# Side-chain swaps in a minibinder against a Vibrio phosphate-binding protein

The starting design was a 68-residue minibinder that laid its first and third helices against a largely helical site on the target, the substrate-binding protein of a Vibrio phosphate ABC transporter. All structures and binding effects described here were computed, not measured.

Target sequence: MHSRWLALTILFIWPICYAEDFAVITFNNELQPLRANQVKMLYRGRLNHLEGIAIKLADLPDNSPIRQQFYQALLNKTPSQMNMIWARQSFSGQSSAPYELENDSVSDVMDWLINNPNGVAYLPASLLPADVNVLYTLNN

Starting binder sequence: SVIAHRLRAIMYLLRRIARYDPEAAERYRREAERAVGGGDPEEAVDRVFDEVLEYLERLLERLAREAQ

Here is the predicted structure of the unmutated complex.
């Protein structure tokens, strides 16, 4: 509801309107920071190598509000739209869909990155641990 | 292989369907297995992919309407 007058009233409740910055991260310290278009191409399955290295992507669970916010901010896509993009990319052999983590927790992301040396994942910027290589910061 | 790519795409979609309709996901999984074992597996697997994709689209549309 974004009527002109209700928007003014909702302004006092606006602190609950969540806007989240994201970081795209890796433990591969040799990868260089990315441009926005490279990140978009990675998460649309149109780019699967960085600096000659085959990249594995992780994705948060399908029902994660964090995943929804990430794709909305990065690509202006809903979870349903992203599922179809990844299915079509997998069908054509253009790229593999990301590995879907079991939980949207920091520990699940970090555990996956530890076990995948050329892995790339995302988290809210506010949740980043120390000593991770930040490839891109998405300001939402 | 072509069939392997298509099966991975089907499995990706079935994981999504299973969150909302696990019985449908199981039916499609069996259909995919039959398709691979049939006389023209590439064509049959393609048909299963199209059916699964269409089903997921209808399922998500229905769930969105029910949430209103």
């Amino acid at each position: 509801m974004h009527s002109r007058w209700l928007a003014l009233t909702i302004l006092f409740i606006w602190p609950i309107c969540y806007a989240e910055d994201f970081a795209v991260i890796t433990f591969n310290n040799e990868l260089q920071p990315l441009r926005a278009n490279q990140v978009k191409m990675l998460y649309r399955g149109r780019l699967n190598h960085l600096e000659g290295i085959a990249i594995k992507l992780a994705d948060l669970p399908d029902n994660s509000p964090i995943r929804q916010q990430f794709y909305q901010a990065l690509l202006n896509k809903t979870p349903s739209q992203m599922n179809m993009i990844w299915a079509r990319q997998s069908f054509s052999g253009q790229s593999s869909a990301p590995y879907e983590l079991e939980n949207d927790s920091v520990s699940d992301v970090m555990d996956w990155l530890i076990n995948n040396p050329n892995g790339v994942a995302y988290l809210p910027a506010s949740l980043l641990p120390a000593d991770v290589n930040v490839l891109y910061t998405l300001n939402n | 292989s072509v069939i392997a790519h298509r099966l991975r795409a089907i499995m990706y979609l079935l994981r999504r369907i299973a969150r909302y309709d696990p019985e449908a996901a199981e039916r499609y999984r069996r259909e995919a297995e039959r398709a691979v074992g049939g006389g023209d597996p590439e064509e049959a697997v393609d048909r299963v992919f199209d059916e699964v994709l269409e089903y997921l689209e209808r399922l998500l549309e229905r769930l969105a309407r029910e949430a209103q």

On binder helix 1, H5, R6 and A9 gathered around the target's S90, F91 and G93. The binder's Y12 and L13 met the target near A87, while its R16 and R19 formed salt bridges with target E100. Helix 3 ran from target F91 past M84 to S80, presenting binder residues D46, F49, L53, E57 and L60.

## 1. Mutant R6H

R6H put histidine in place of a helix 1 arginine that rested on the target's F91. Under this swap, the predicted interface became weaker, and the starting design was kept. No reliable pose emerged to explain the loss.

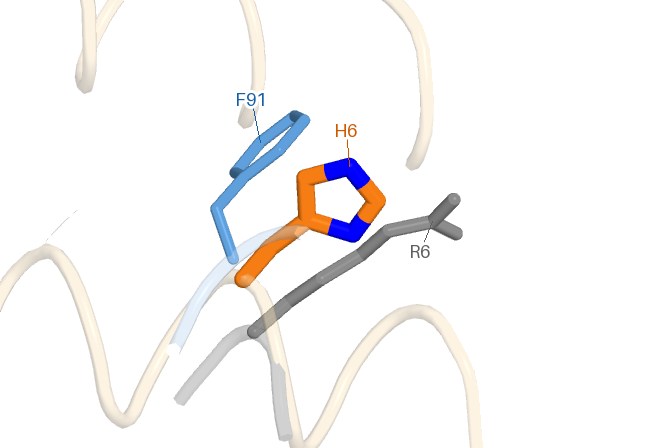
R6H beside target F91, with the old side chain in gray, the new one in orange and the target in blue. In every panel, a dashed line is a polar contact in that particular model; only those that persist from model to model count as bonds in the text.

## 2. Mutant F49M

On binder helix 3, F49 lay against the target's A87 and F91, and F49M exchanged its ring for a flexible thioether chain. The swap counted as a loss for predicted binding and was dropped. The mutant could not be placed with confidence, but methionine may have lacked the flat face that suits an aromatic neighbour.

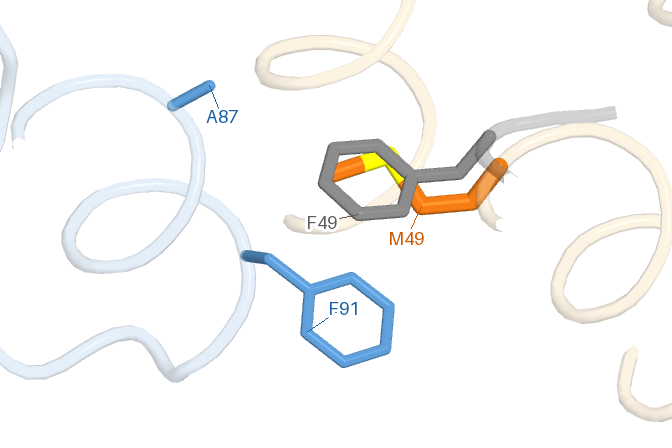
F49M with target residues A87 and F91.

## 3. Mutant F49E

F49E replaced the same ring, next to target A87 and F91, with a carboxylate. It was expected to weaken binding greatly and was not retained. Its pose was uncertain, though burying a charge against nonpolar residues would probably be costly.

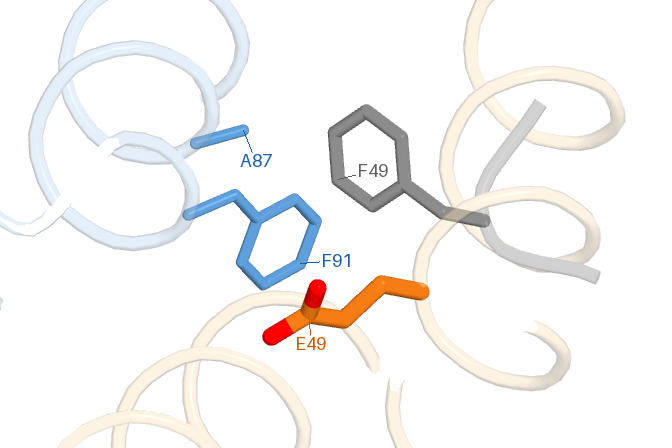
F49E near the target's A87 and F91.

## 4. Mutant F49L

F49L offered target A87 and F91 a branched aliphatic side chain instead of phenylalanine. In the prediction, it came out far behind the starting design. There was no dependable pose, but the result suggested that hydrophobicity alone was insufficient here.

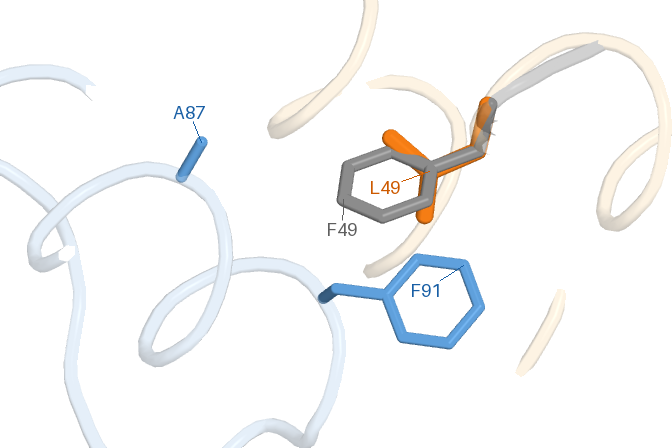
F49L laid onto the earlier design's pose, with target A87 and F91.

## 5. Mutant A9H

The next swap, A9H, concerned a helix 1 alanine whose methyl group sat against the target's S90 and F91. It hurt predicted binding badly and was discarded. Although the new contacts were unresolved, an imidazole ring plausibly needed more room than the site allowed.

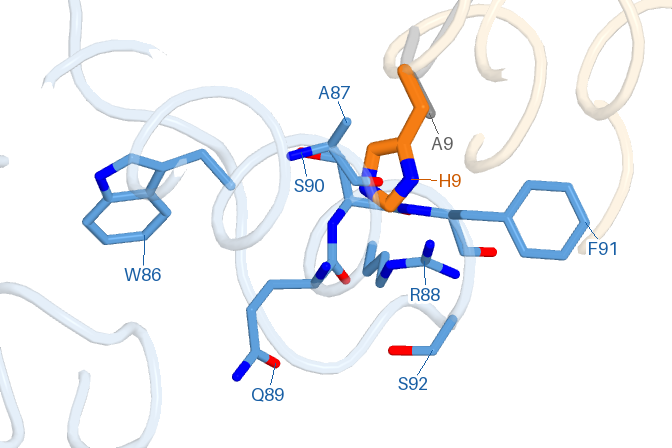
A9H laid onto the earlier design's pose, with target residues W86 through S92.

## 6. Mutant L56Y

L56Y introduced tyrosine on helix 3, where leucine had made no lasting contact with the target. Following the swap, the modelled complex was far more stable, and this became the best design so far. Y56 packed against target N83 and M84 and hydrogen-bonded to N83, while the binder's R16 no longer sat near the like-charged target R67. Tyrosine probably spanned a gap that leucine could not, supplying both a packing surface and a polar partner.

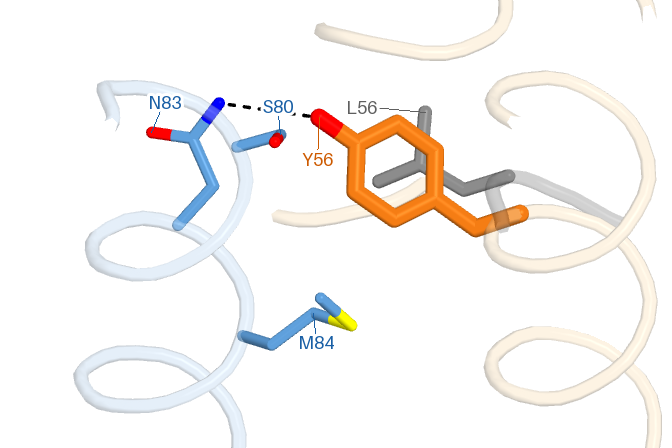
L56Y with target residues S80, N83 and M84.

## 7. Mutant Y12F

With Y56 in place, Y12F removed the hydroxyl from a helix 1 tyrosine that hydrogen-bonded to target N83 and packed against target N83, W86, A87 and A97. The computed interface weakened, so tyrosine stayed. Phenylalanine kept the packing partners but lost the hydrogen bond, which pointed to that bond as the likely difference.

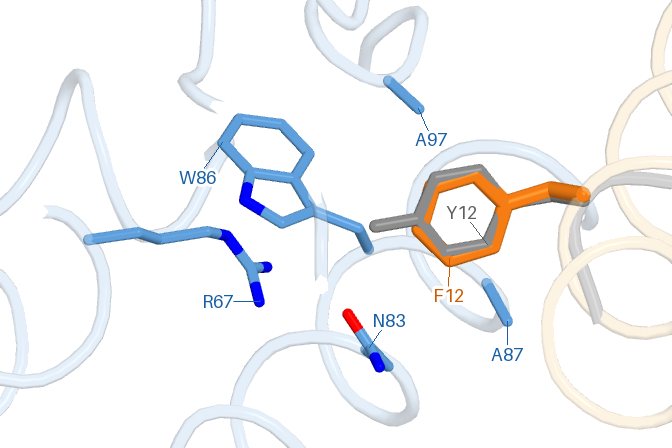
Y12F among target residues R67, N83, W86, A87 and A97.

## 8. Mutant F49L in the Y56 background

F49L was repeated in the design carrying Y56, where F49 touched target A87, R88 and F91. It amounted to a heavy loss for predicted binding and was rejected. No trustworthy pose was obtained, but the tyrosine evidently could not make up for the missing ring.

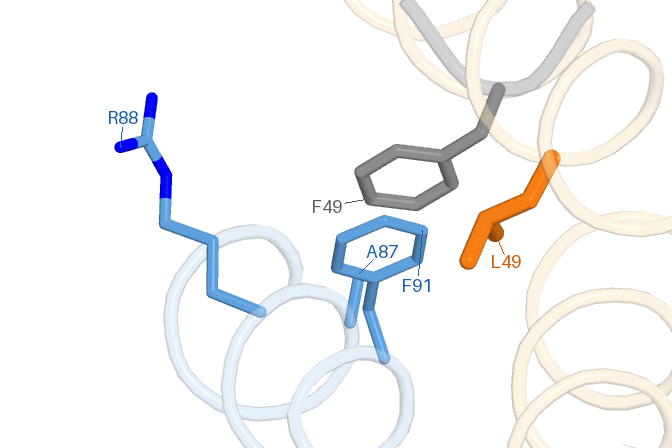
F49L beside target A87, R88 and F91.

## 9. Mutant A9T

A9T placed a β-branched residue where alanine met target S90 and F91. The swap was expected to weaken binding sharply, and alanine was kept. The mutant's placement was unclear, but even this modest enlargement may have crowded the interface, and threonine also suits helices less well.

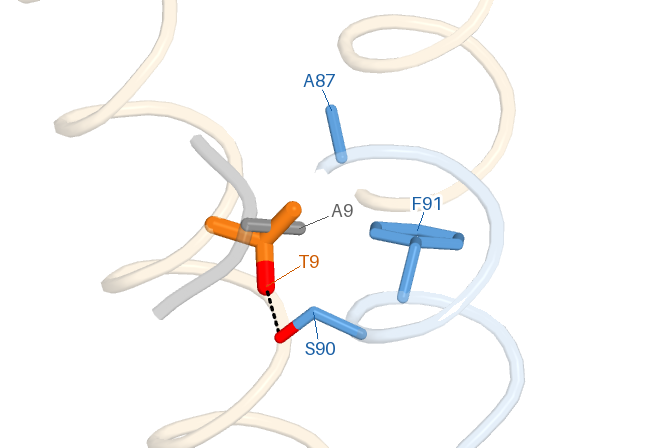
A9T with target A87, S90 and F91.

## 10. Mutant E57M

E57M made a helix 3 glutamate nonpolar where it leaned on the target's M84. Predicted binding came out about level with the best design so far, which kept its glutamate. Methionine also leaned on M84, suggesting that either side chain provided enough surface, regardless of charge.

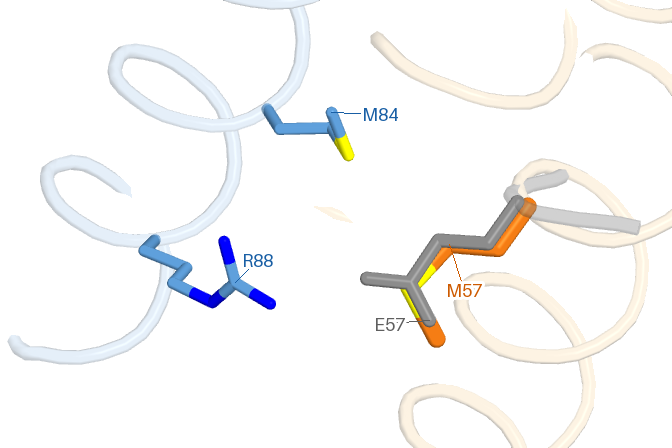
E57M near target M84 and R88.

## 11. Mutant A9Q

A9Q returned to the alanine beside target S90 and F91, this time with a longer, flexible amide. It did severe harm to predicted binding and was set aside. No convincing pose resulted, but lack of space was the simplest inference covering histidine, threonine and glutamine alike.

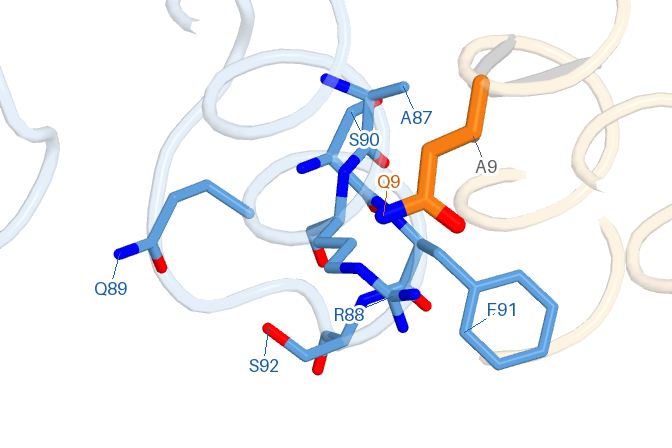
A9Q laid onto the earlier design's pose, with target residues A87 through S92.

## 12. Mutant R6I

R6I substituted isoleucine for the arginine lying on target F91. Afterwards the modelled complex was much less stable, so arginine remained. I6 still touched F91, but binder E57 lost its contact with target M84, and binder R16 gained a hydrogen bond to target N83 while approaching the positive target R67. These distant changes hinted at a less favourable seating of the binder.

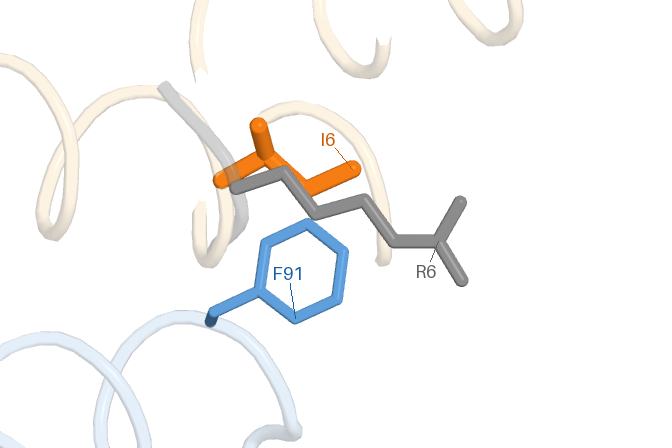
R6I next to target F91.

## 13. Mutant R16K

R16K altered a helix 1 arginine that packed against target D62 and N83 and formed a salt bridge with target E100. The predicted interface became neither appreciably stronger nor weaker, and the swap was not adopted. Lysine preserved those contacts and added a salt bridge to D62, but sat near the target's R67. The added attraction and repulsion may have cancelled.

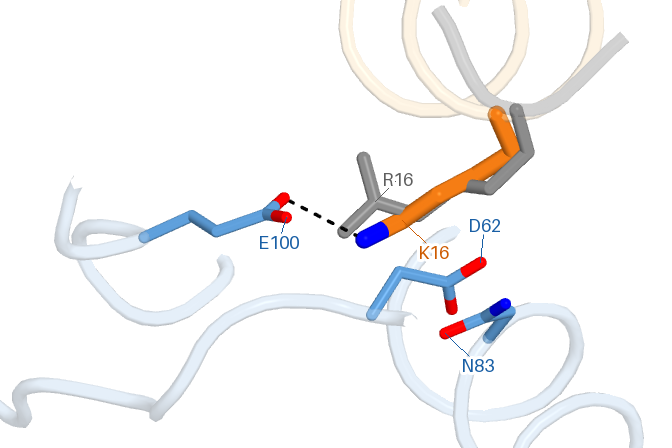
R16K with target D62, N83 and E100.

## 14. Mutant R16V

R16V put a short, neutral side chain where arginine had reached target D62, N83 and E100. This was a major loss for predicted binding and went no further. Valine only grazed N83, and although binder R19 picked up a salt bridge to E100, this apparently could not replace a long, positive residue at position 16.

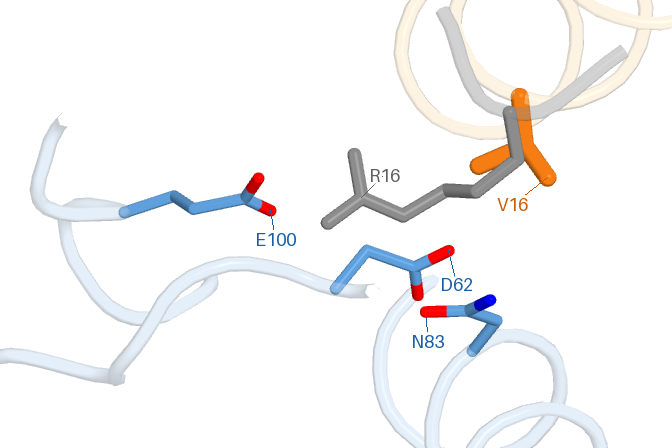
R16V alongside target D62, N83 and E100.

## 15. Mutant R6H in the Y56 background

R6H again replaced the arginine on target F91, now with Y56 present. It was expected to weaken binding substantially and was not carried forward. Histidine still lay against F91, so the contacts did not explain the result. Arginine's length or charge, which both histidine and isoleucine largely lack, may have mattered.

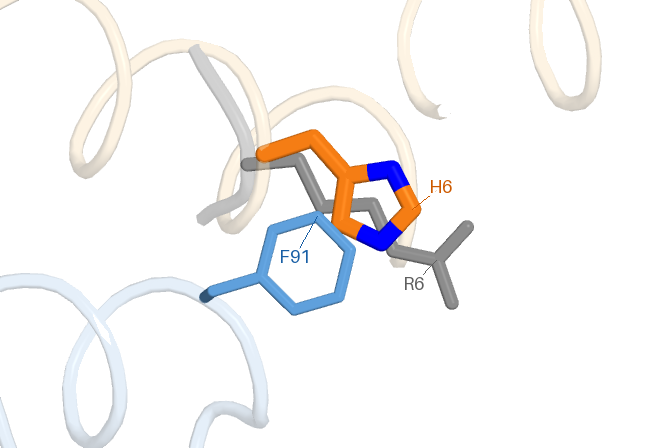
R6H with the target's F91.

## 16. Mutant R8A

R8A trimmed a helix 1 arginine that only brushed the target's S90. The prediction put it ahead of the best design so far, which it replaced. Alanine touched S90 just as lightly, leaving the gain unexplained by contacts. Its helix-forming tendency, or the removal of a charge from an arginine-rich helix, may have helped.

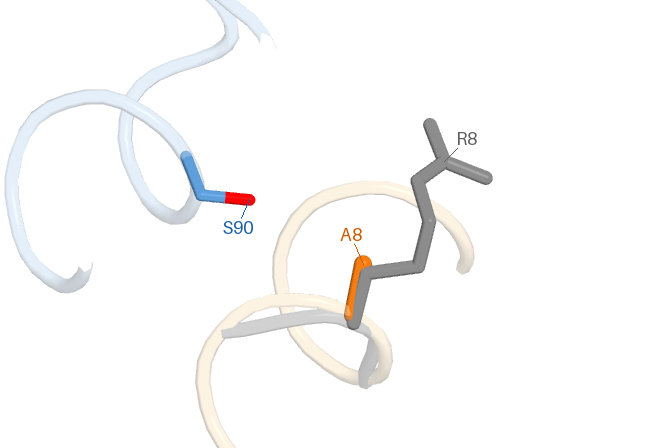
R8A beside target S90.

## 17. Mutant L60M

In the design carrying A8 and Y56, L60M changed the helix 3 leucine resting on target S80. It helped predicted binding, giving a new best design so far. M60 still rested on S80, while binder Y56 gained packing against that serine and binder F49 regained contact with target R88. The unbranched side chain perhaps let helix 3 settle more closely.

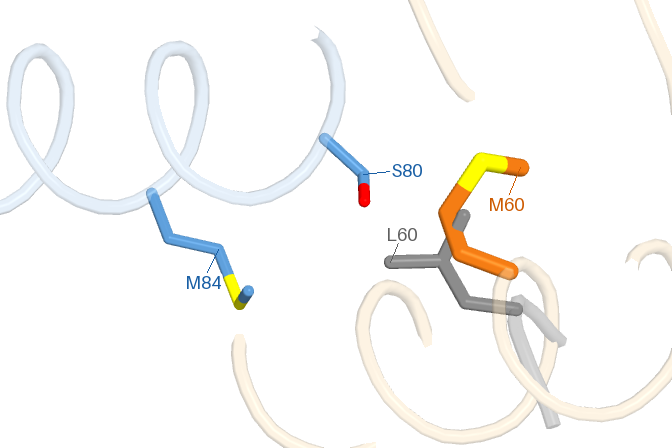
L60M with target S80 and M84.

## 18. Mutant F49S

F49S left a small, polar serine where phenylalanine had covered target A87, R88 and F91. Following this swap, the complex was predicted to be far less stable, and phenylalanine was retained. The pose could not be established, but the loss of aromatic packing would fit every replacement tried here.

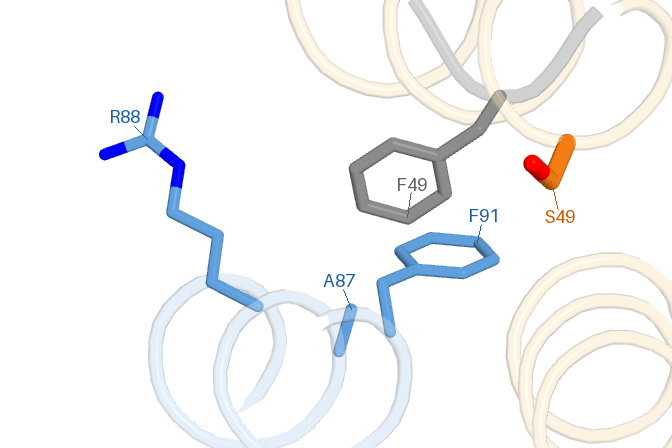
F49S near target A87, R88 and F91.

## The final design and the target's preferences

The best design overall was R8A+L56Y+L60M. Its predicted binding was far better than that of the start, and its interface was modelled with confidence.

Final binder sequence: SVIAHRLAAIMYLLRRIARYDPEAAERYRREAERAVGGGDPEEAVDRVFDEVLEYYERLMERLAREAQ

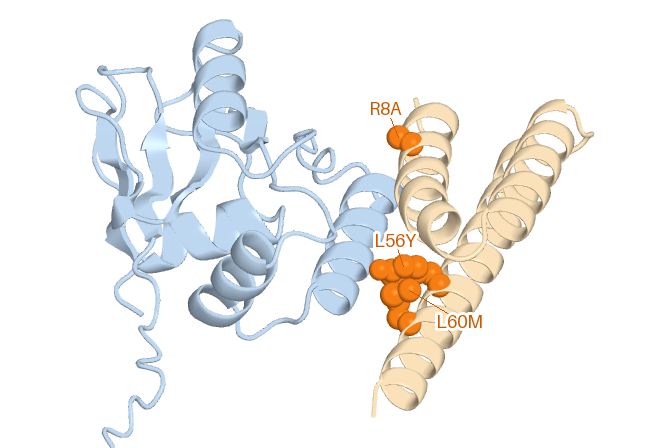
The whole final complex, with the target pale blue, the binder pale orange and side chains that differ from the start as orange spheres.

Around the target's F91, the predictions favoured a binder with phenylalanine at 49, a residue as small as alanine at 9, and arginine at 6. Target N83 was best served by tyrosines at binder positions 12 and 56, each combining packing with a hydrogen bond. Near the target's acidic D62 and E100, binder position 16 called for a long, positive side chain, either arginine or lysine. At the binder's margins, alanine was preferred at 8 and methionine at 60, while 57 accepted glutamate or methionine. The predictions argued against enlarging the binder's A9, replacing its R6 with histidine or isoleucine, removing the ring of F49 or the hydroxyl of Y12, and making position 16 short and neutral.